Researcher: The target is human lysosomal thioesterase PPT2: SYKPVIVVHGLFDSSYSFRHLLEYINETHPGTVVTVLDLFDGRESLRPLWEQVQGFREAVVPIMAKAPQGVHLICYSQGGLVCRALLSVMDDHNVDSFISLSSPQMGQYGDTDYLKWLFPTSMRSNLYRICYSPWGQEFSICNYWHDPHHDDLYLNASSFLALINGERDHPNATVWRKNFLRVGHLVLIGGPDDGVITPWQSSFFGFYDANETVLEMEEQLVYLRDSFGLKTLLARGAIVRCPMAGISHTAWHSNRTLYETCIEPWLS

The starting antibody Fv is: VH: QVQLVQSGAEVKKPGSSVKVSCKASGGTFSDYAISWVRQAPGQGLEYLGYIIPIFGTANYNEKFKGRVTITADKSTSTAYMELSSLRSEDTAVYYCARHLYDILTGDAFDIWGQGTMVTVSS VL: DVVMTQSPLSLPVTLGQPASISCRSSQSLVWSHGNTFLNWFQQRPGQSPRRLIYKVSNRDSGVPDRFSGSGSGTDFTLKISRVEAEDVGVYYCMQGTHEPYTFGQGTKLEIK

Backbone model:
Amino acid sequence: SYKPVIVVHGLFDSSYSFRHLLEYINETHPGTVVTVLDLFDGRESLRPLWEQVQGFREAVVPIMAKAPQGVHLICYSQGGLVCRALLSVMDDHNVDSFISLSSPQMGQYGDTDYLKWLFPTSMRSNLYRICYSPWGQEFSICNYWHDPHHDDLYLNASSFLALINGERDHPNATVWRKNFLRVGHLVLIGGPDDGVITPWQSSFFGFYDANETVLEMEEQLVYLRDSFGLKTLLARGAIVRCPMAGISHTAWHSNRTLYETCIEPWLS
Amino acid sequence: QVQLVQSGAEVKKPGSSVKVSCKASGGTFSDYAISWVRQAPGQGLEYLGYIIPIFGTANYNEKFKGRVTITADKSTSTAYMELSSLRSEDTAVYYCARHLYDILTGDAFDIWGQGTMVTVSS
Amino acid sequence: DVVMTQSPLSLPVTLGQPASISCRSSQSLVWSHGNTFLNWFQQRPGQSPRRLIYKVSNRDSGVPDRFSGSGSGTDFTLKISRVEAEDVGVYYCMQGTHEPYTFGQGTKLEIK
Repeated sequence: SYKPVIVVHGLFDSSYSFRHLLEYINETHPGTVVTVLDLFDGRESLRPLWEQVQGFREAVVPIMAKAPQGVHLICYSQGGLVCRALLSVMDDHNVDSFISLSSPQMGQYGDTDYLKWLFPTSMRSNLYRICYSPWGQEFSICNYWHDPHHDDLYLNASSFLALINGERDHPNATVWRKNFLRVGHLVLIGGPDDGVITPWQSSFFGFYDANETVLEMEEQLVYLRDSFGLKTLLARGAIVRCPMAGISHTAWHSNRTLYETCIEPWLS
Repeated sequence: QVQLVQSGAEVKKPGSSVKVSCKASGGTFSDYAISWVRQAPGQGLEYLGYIIPIFGTANYNEKFKGRVTITADKSTSTAYMELSSLRSEDTAVYYCARHLYDILTGDAFDIWGQGTMVTVSS
Repeated sequence: DVVMTQSPLSLPVTLGQPASISCRSSQSLVWSHGNTFLNWFQQRPGQSPRRLIYKVSNRDSGVPDRFSGSGSGTDFTLKISRVEAEDVGVYYCMQGTHEPYTFGQGTKLEIK
């Protein structure tokens, strides 16, 4: 039988968005127990990411306990950051495949539709004034806002991303790295036509330098220092990169070719 | 200047469905969420849910989940609320309201439609 | 669901005199540092609700200075410094911090 699959949704999202993904899994892996966690839906997805991590942790514990052989995580968009933090804070997780579906793993620096809706008078060049304040850090989108032109503010103010990336000293960093390294595979999915994740290479742990030139994962300081285990995972052969062009942000979980190519092989 | 204009009053029998429309003018429809609130005769206000037309996503008050459907048609700048399996206690004025505020300034219903009376009687 | 309790439910007031309406929530309405999504609405007879106050104390555009809001946490107050004839109607508090959004029962303001 197949390992259970836990699905974690993104910003302003719900379990209904994954109906096609559930169909694909049922067709290729019949009998697989799939749980799409119905927490922090809609506006609640703006709650601080540490609050969301705590709530999702409570929900996954009983699922993991019933599956001693392990589970898989499929985590979409903002949900991929929640899942990465889960893997860091849980010393007893049994996750085999962590599938990150177009998630802003190194942060976000784009004028997205969500950003326009939440901050209609703001642009990416000035949002740092809001996000790098105690007020701003109380909202999830600001927890992973990463302005490459204000890196000093990011490093000092980020209550989430700079911590889970090991970009700021933290007493739990060694333990978080150890926990994260328990994952069997890290499957990174994303593409240039996403339209929301900016730069799209954030889904592969790439990000802008100060000139908005994208540095790939292996050029990032957090990789070179192995701050949370990326270098170790890559050396172990545990990182799978699955880029795919032609897929918009809301279509990742409803594209059959994407599923068959990038997700299906990792659902043992 | 945004205005919300709702469809006219309806009389329905128990067990049937009603679909109320809310047409927006004076702005880009996809720039804001449309919320639905009802008010039974002589009673207070009760929130039903909202839709964000730019994303096509709806969120519902759990109390009404399964009976209410909120949709939007961007081409006509119109939001819809459909309530099924009508009962006499569903008799109320149904309002649509704009849910636009920047989270910096507040989360509130600043523009309201004129209301649509729905009467459920046998 | 967060329960919003208003008092009084009926408020007869002499023209030109002050009025005060209390709203209490069953849970804290604080979202974050200084962000408390407590709103006040006015519904004049035969009309749709109109927002008066947002985030506890901020008057909406076009709302007269005689309306003011205050409070914190779970206890909130709407004050009208001098009641005018046009102020007749029902006043509702509403919380936007917790889903589902919920309203108080309403306070009917009348001129005696």

Where is the site?

Modeller: It spans PPT2's helices and loops around residues 115–142 and 153–168, plus Arg43, Leu46 and Arg47. All structures and binding effects here are computed, not measured. Numbering is sequential along each chain, and residues without a heavy-chain or light-chain label are PPT2's.

Researcher: What does the first trial, heavy-chain Asp31→Ser, do?

Modeller: The starting design, our baseline, has no reliable placement on PPT2, so its contacts are unknown. The mutant ranks just as poorly and is set aside.

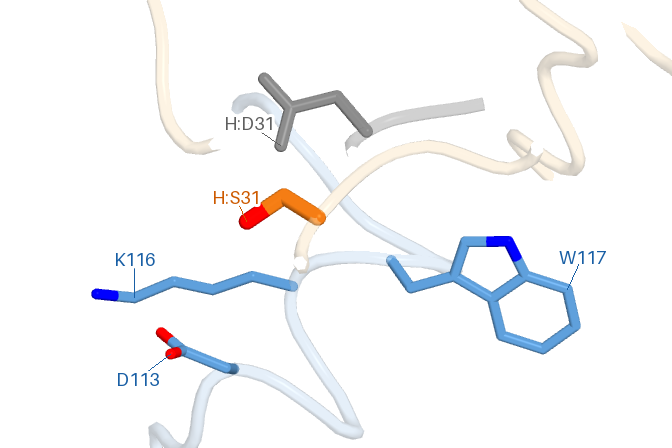
Heavy-chain Asp31→Ser near Asp113, Lys116 and Trp117, with the old side chain gray, the new orange and target residues blue. Each close-up shows one of several predicted models, with close polar atoms joined by dashes; the text counts only contacts that most of the models share.

Researcher: And heavy-chain Ile52→Met and Ile103→Val with light-chain Ser32→Tyr?

Modeller: They rank equally poorly. There is still no dependable pose to interpret, and the baseline stays.

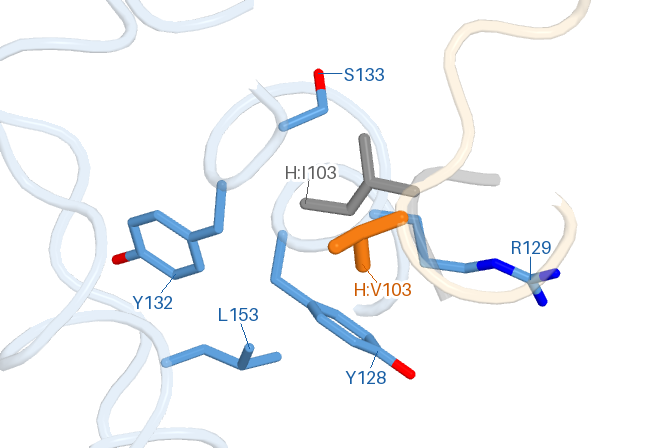
Heavy-chain Ile103→Val near Tyr128, Tyr132 and Leu153, with the old binder overlaid on the new pose.

Researcher: What about heavy-chain Ile103→Glu and Asp107→Tyr with light-chain Ser32→Arg and Glu99→Trp?

Modeller: The old residues have no assignable contacts. This design ranks far better and becomes the baseline. The heavy-chain glutamate meets Leu153 and the tyrosine Trp135. The light-chain arginine lies against Asn156, Ala157 and Ser159, despite Arg168's nearby positive charge, while the tryptophan grazes Glu138. Replacing acids with aromatics near Trp135 and Glu138 may help, but no mutation is isolated.

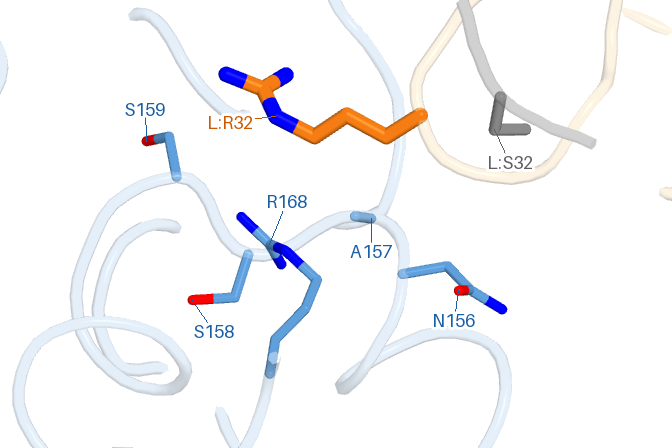
Light-chain Ser32→Arg near Asn156, Ala157, Ser159 and Arg168, with the old binder overlaid on the new pose.

Researcher: How do light-chain Trp31→Val and Trp99→Lys fare?

Modeller: The first tryptophan covers Tyr132, Ser133, Pro134, Gln137 and Ala157; the second only brushes Glu138. The pair ranks far worse and is dropped. No reliable pose remains, plausibly because valine cannot span the broad ring's patch, though the lysine may contribute.

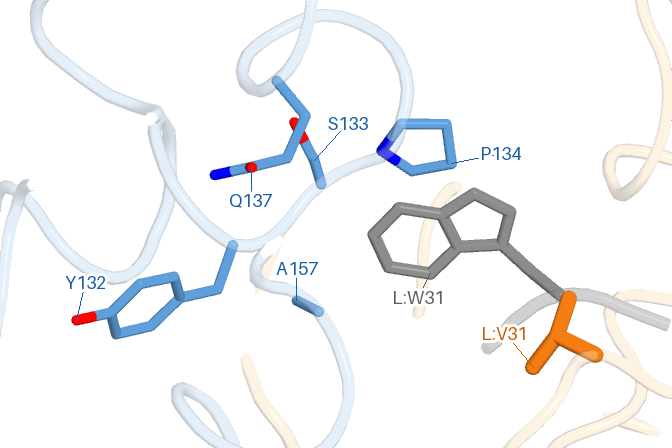
Light-chain Trp31→Val beside Tyr132, Pro134, Gln137 and Ala157.

Researcher: And heavy-chain Tyr101→Leu and Ile111→Val?

Modeller: The tyrosine rests on Arg129 and Ser133; the isoleucine has no steady target contact. Predicted binding hardly changes, so neither mutation is kept. Leucine touches Ile130 and Trp135 instead, and valine stays unengaged. Heavy-chain Asp31 gains a salt bridge to Arg129, while light-chain Tyr101 loses a hydrogen bond to Trp135's backbone, so gains and losses may cancel.

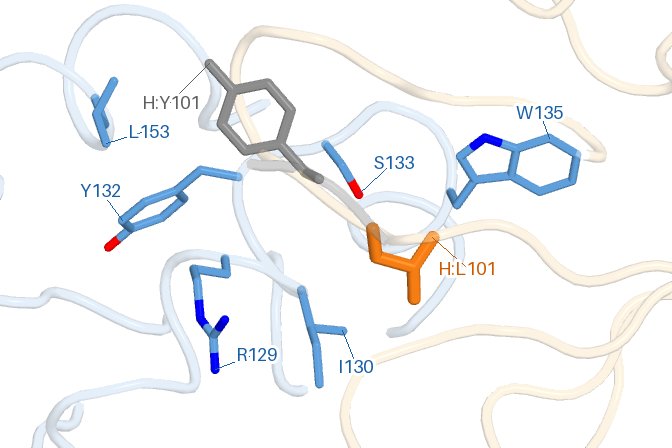
Heavy-chain Tyr101→Leu among Arg129, Ile130, Ser133 and Trp135.

Researcher: What about heavy-chain Tyr101→Phe with light-chain His33→Asp?

Modeller: That tyrosine contacts Arg129 and Ser133, and the histidine Asn156. The result is a far better predicted binder and the new baseline. Phenylalanine keeps both contacts and adds Ile130 and Trp135. Aspartate stays on Asn156, and light-chain Arg32 gains a hydrogen bond to Ala157's backbone. A ring without the hydroxyl may fit this partly nonpolar patch better, although either mutation could be responsible.

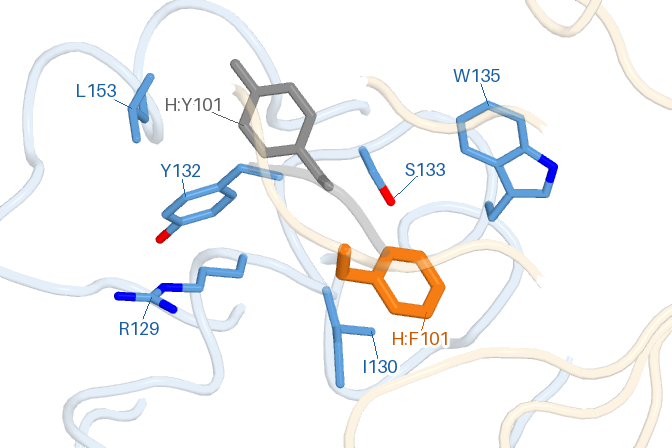
Heavy-chain Tyr101→Phe among Arg129, Ile130, Ser133 and Trp135.

Researcher: What does heavy-chain Thr105→Gly do?

Modeller: The threonine makes no lasting target contact. The mutant ranks about level and is not adopted. Glycine makes none either, suggesting this side chain matters little.

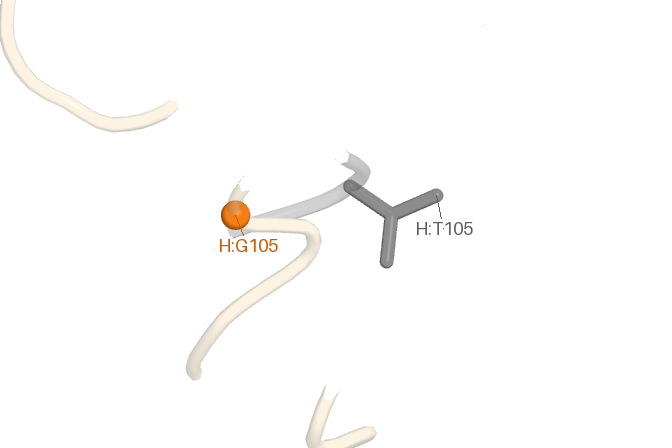
Heavy-chain Thr105→Gly, with the old binder overlaid on the new pose and no target residue close enough to draw.

Researcher: And heavy-chain Tyr107→Leu?

Modeller: The tyrosine lies against Ser133 and Trp135. Predicted binding is similar, so the baseline holds. Leucine loses those contacts, but heavy-chain Glu103 gains a hydrogen bond to Tyr128, perhaps compensating.

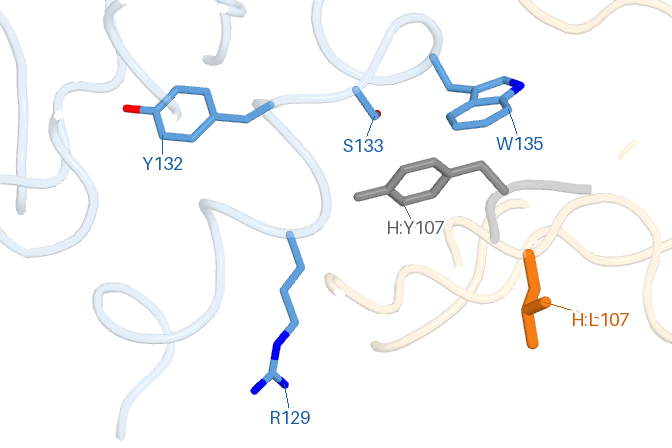
Heavy-chain Tyr107→Leu near Ser133 and Trp135.

Researcher: How does heavy-chain Gly56→Glu fare?

Modeller: Glycine's backbone hydrogen-bonds to Arg43. The ranking barely moves, and glycine stays. Glutamate forms a salt bridge with that arginine, possibly just trading one polar contact for another.

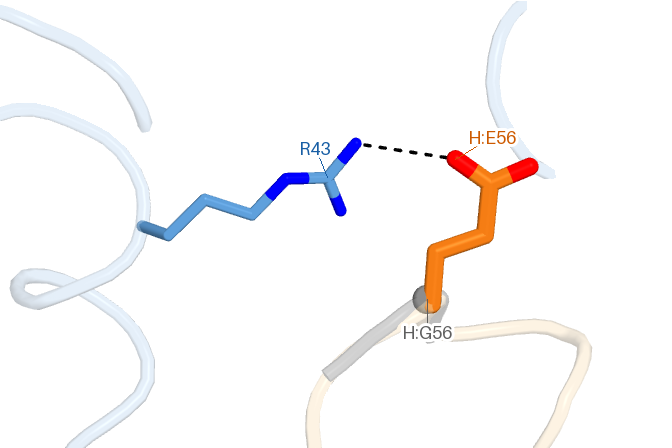
Heavy-chain Gly56→Glu beside Arg43.

Researcher: What about heavy-chain His99→Val with light-chain Tyr101→Arg?

Modeller: Both old residues touch Trp135, and the tyrosine also hydrogen-bonds to it. The pair is predicted to strengthen binding and is carried forward. Both replacements still contact Trp135, while Glu138 gains a salt bridge from the arginine and a hydrogen bond from heavy-chain Tyr50. Charge pairing is a plausible reason, though valine's share cannot be separated.

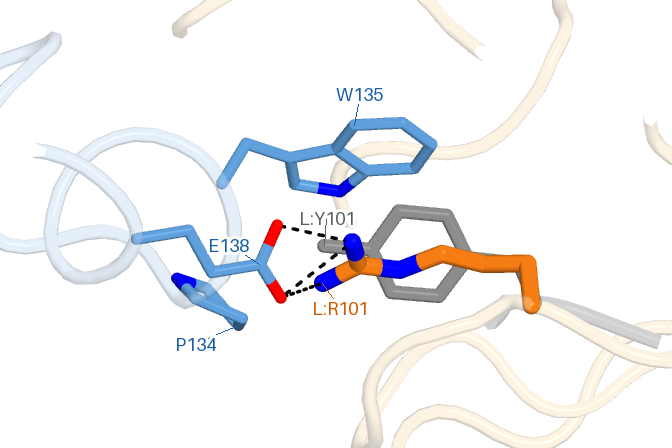
Light-chain Tyr101→Arg near Pro134, Trp135 and Glu138.

Researcher: And light-chain Gly96→Tyr and Trp99→Lys?

Modeller: The glycine skims Pro134 and Trp135, and the tryptophan now rests on Glu138. This ranks about the same, leaving the baseline unchanged. Tyrosine meets Trp135, and lysine touches Glu138 and forms a salt bridge with Glu51. Heavy-chain Tyr47 and Tyr107 lose Trp135, perhaps offsetting that. Tolerance of lysine here points to losing light-chain Trp31 as the likelier cause of the earlier collapse.

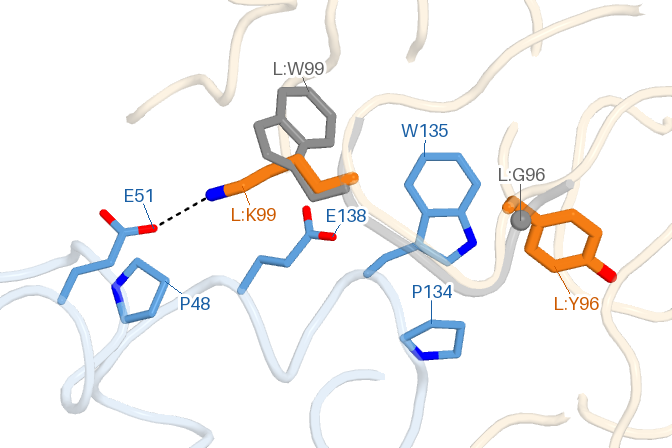
Light-chain Trp99→Lys and Gly96→Tyr near Glu51, Pro134, Trp135 and Glu138.

Researcher: What do heavy-chain Thr57→Ala and Leu104→Tyr do?

Modeller: The threonine touches Leu46 and Phe139; the leucine has no consistent target partner. The pair performs comparably in silico and is not kept. Alanine retains only Phe139, tyrosine finds no partner, and light-chain Arg32 loses its hydrogen bond to Ala157. The contacts don't explain why these losses cost so little.

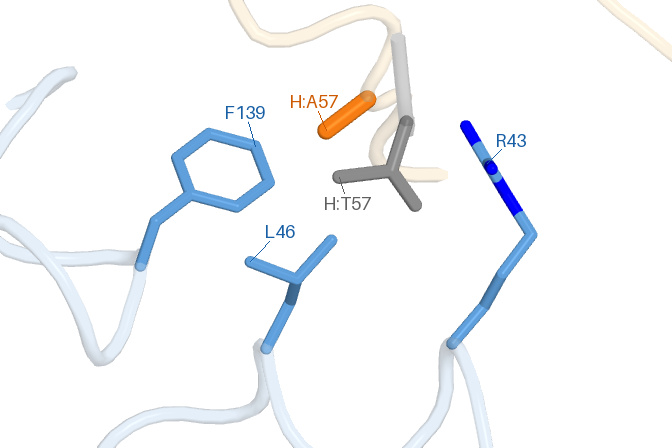
Heavy-chain Thr57→Ala near Arg43, Leu46 and Phe139.

Researcher: And heavy-chain Asp31→Ser and Gly106→Ser with light-chain Phe37→Tyr?

Modeller: Only the phenylalanine has a steady contact, with Pro134. The ranking is essentially unchanged, and the baseline stands. Tyrosine keeps Pro134, the first serine grazes Ile130, and the second brushes Ser133, Pro134 and Trp135. Such glancing contacts probably add little.

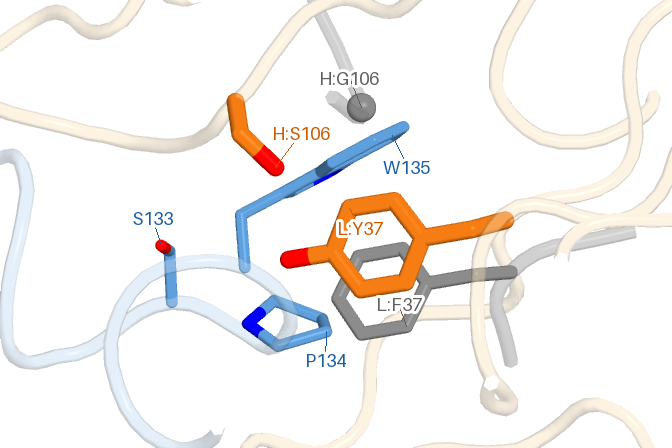
Light-chain Phe37→Tyr and heavy-chain Gly106→Ser near Ser133, Pro134 and Trp135.

Researcher: What about heavy-chain Thr57→Ala alone?

Modeller: Again, threonine starts on Leu46 and Phe139. The mutant slightly outperforms the baseline in silico and replaces it. Alanine keeps only Phe139, and no new contact explains the edge. The accompanying heavy-chain Leu104→Tyr may have masked this small effect earlier.

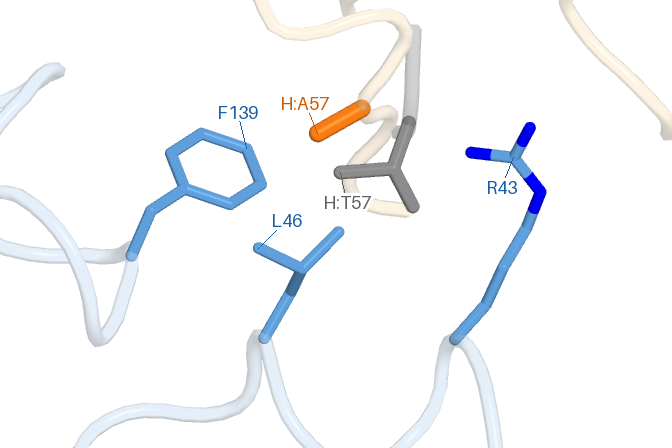
Heavy-chain Thr57→Ala beside Arg43, Leu46 and Phe139.

Researcher: Which design is best overall?

Modeller: That latest baseline, which ranks far better than the start and has a confidently predicted interface: VH: QVQLVQSGAEVKKPGSSVKVSCKASGGTFSDYAISWVRQAPGQGLEYLGYIIPIFGAANYNEKFKGRVTITADKSTSTAYMELSSLRSEDTAVYYCARVLFDELTGYAFDIWGQGTMVTVSS VL: DVVMTQSPLSLPVTLGQPASISCRSSQSLVWRDGNTFLNWFQQRPGQSPRRLIYKVSNRDSGVPDRFSGSGSGTDFTLKISRVEAEDVGVYYCMQGTHWPRTFGQGTKLEIK

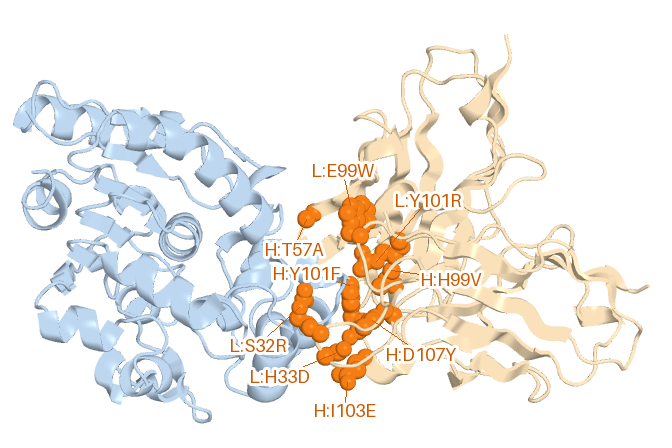
The final complex, with PPT2 pale blue, the binder pale orange and mutated side chains as orange spheres.

Researcher: What does this target want from a binder?

Modeller: The predictions favor aromatic and nonpolar side chains around Trp135, here heavy-chain Tyr50, Val99, Phe101, Tyr107, Ala108 and Phe109. Heavy-chain Ile52, Ile54 and Phe55 cover the hydrophobic patch around Ile130 and Phe139, with a slight preference for alanine at heavy-chain 57. They also favor a broad ring at light-chain 31 over Pro134, light-chain Arg32 by Ala157's backbone, and light-chain Arg101 paired with Glu138, though these are inferred from combined mutations.

Avoid shrinking light-chain Trp31, and expect little from changing heavy-chain 104–106. Nor is every salt bridge useful: designs adding them to Arg43, Glu51 or Arg129 show no predicted gain.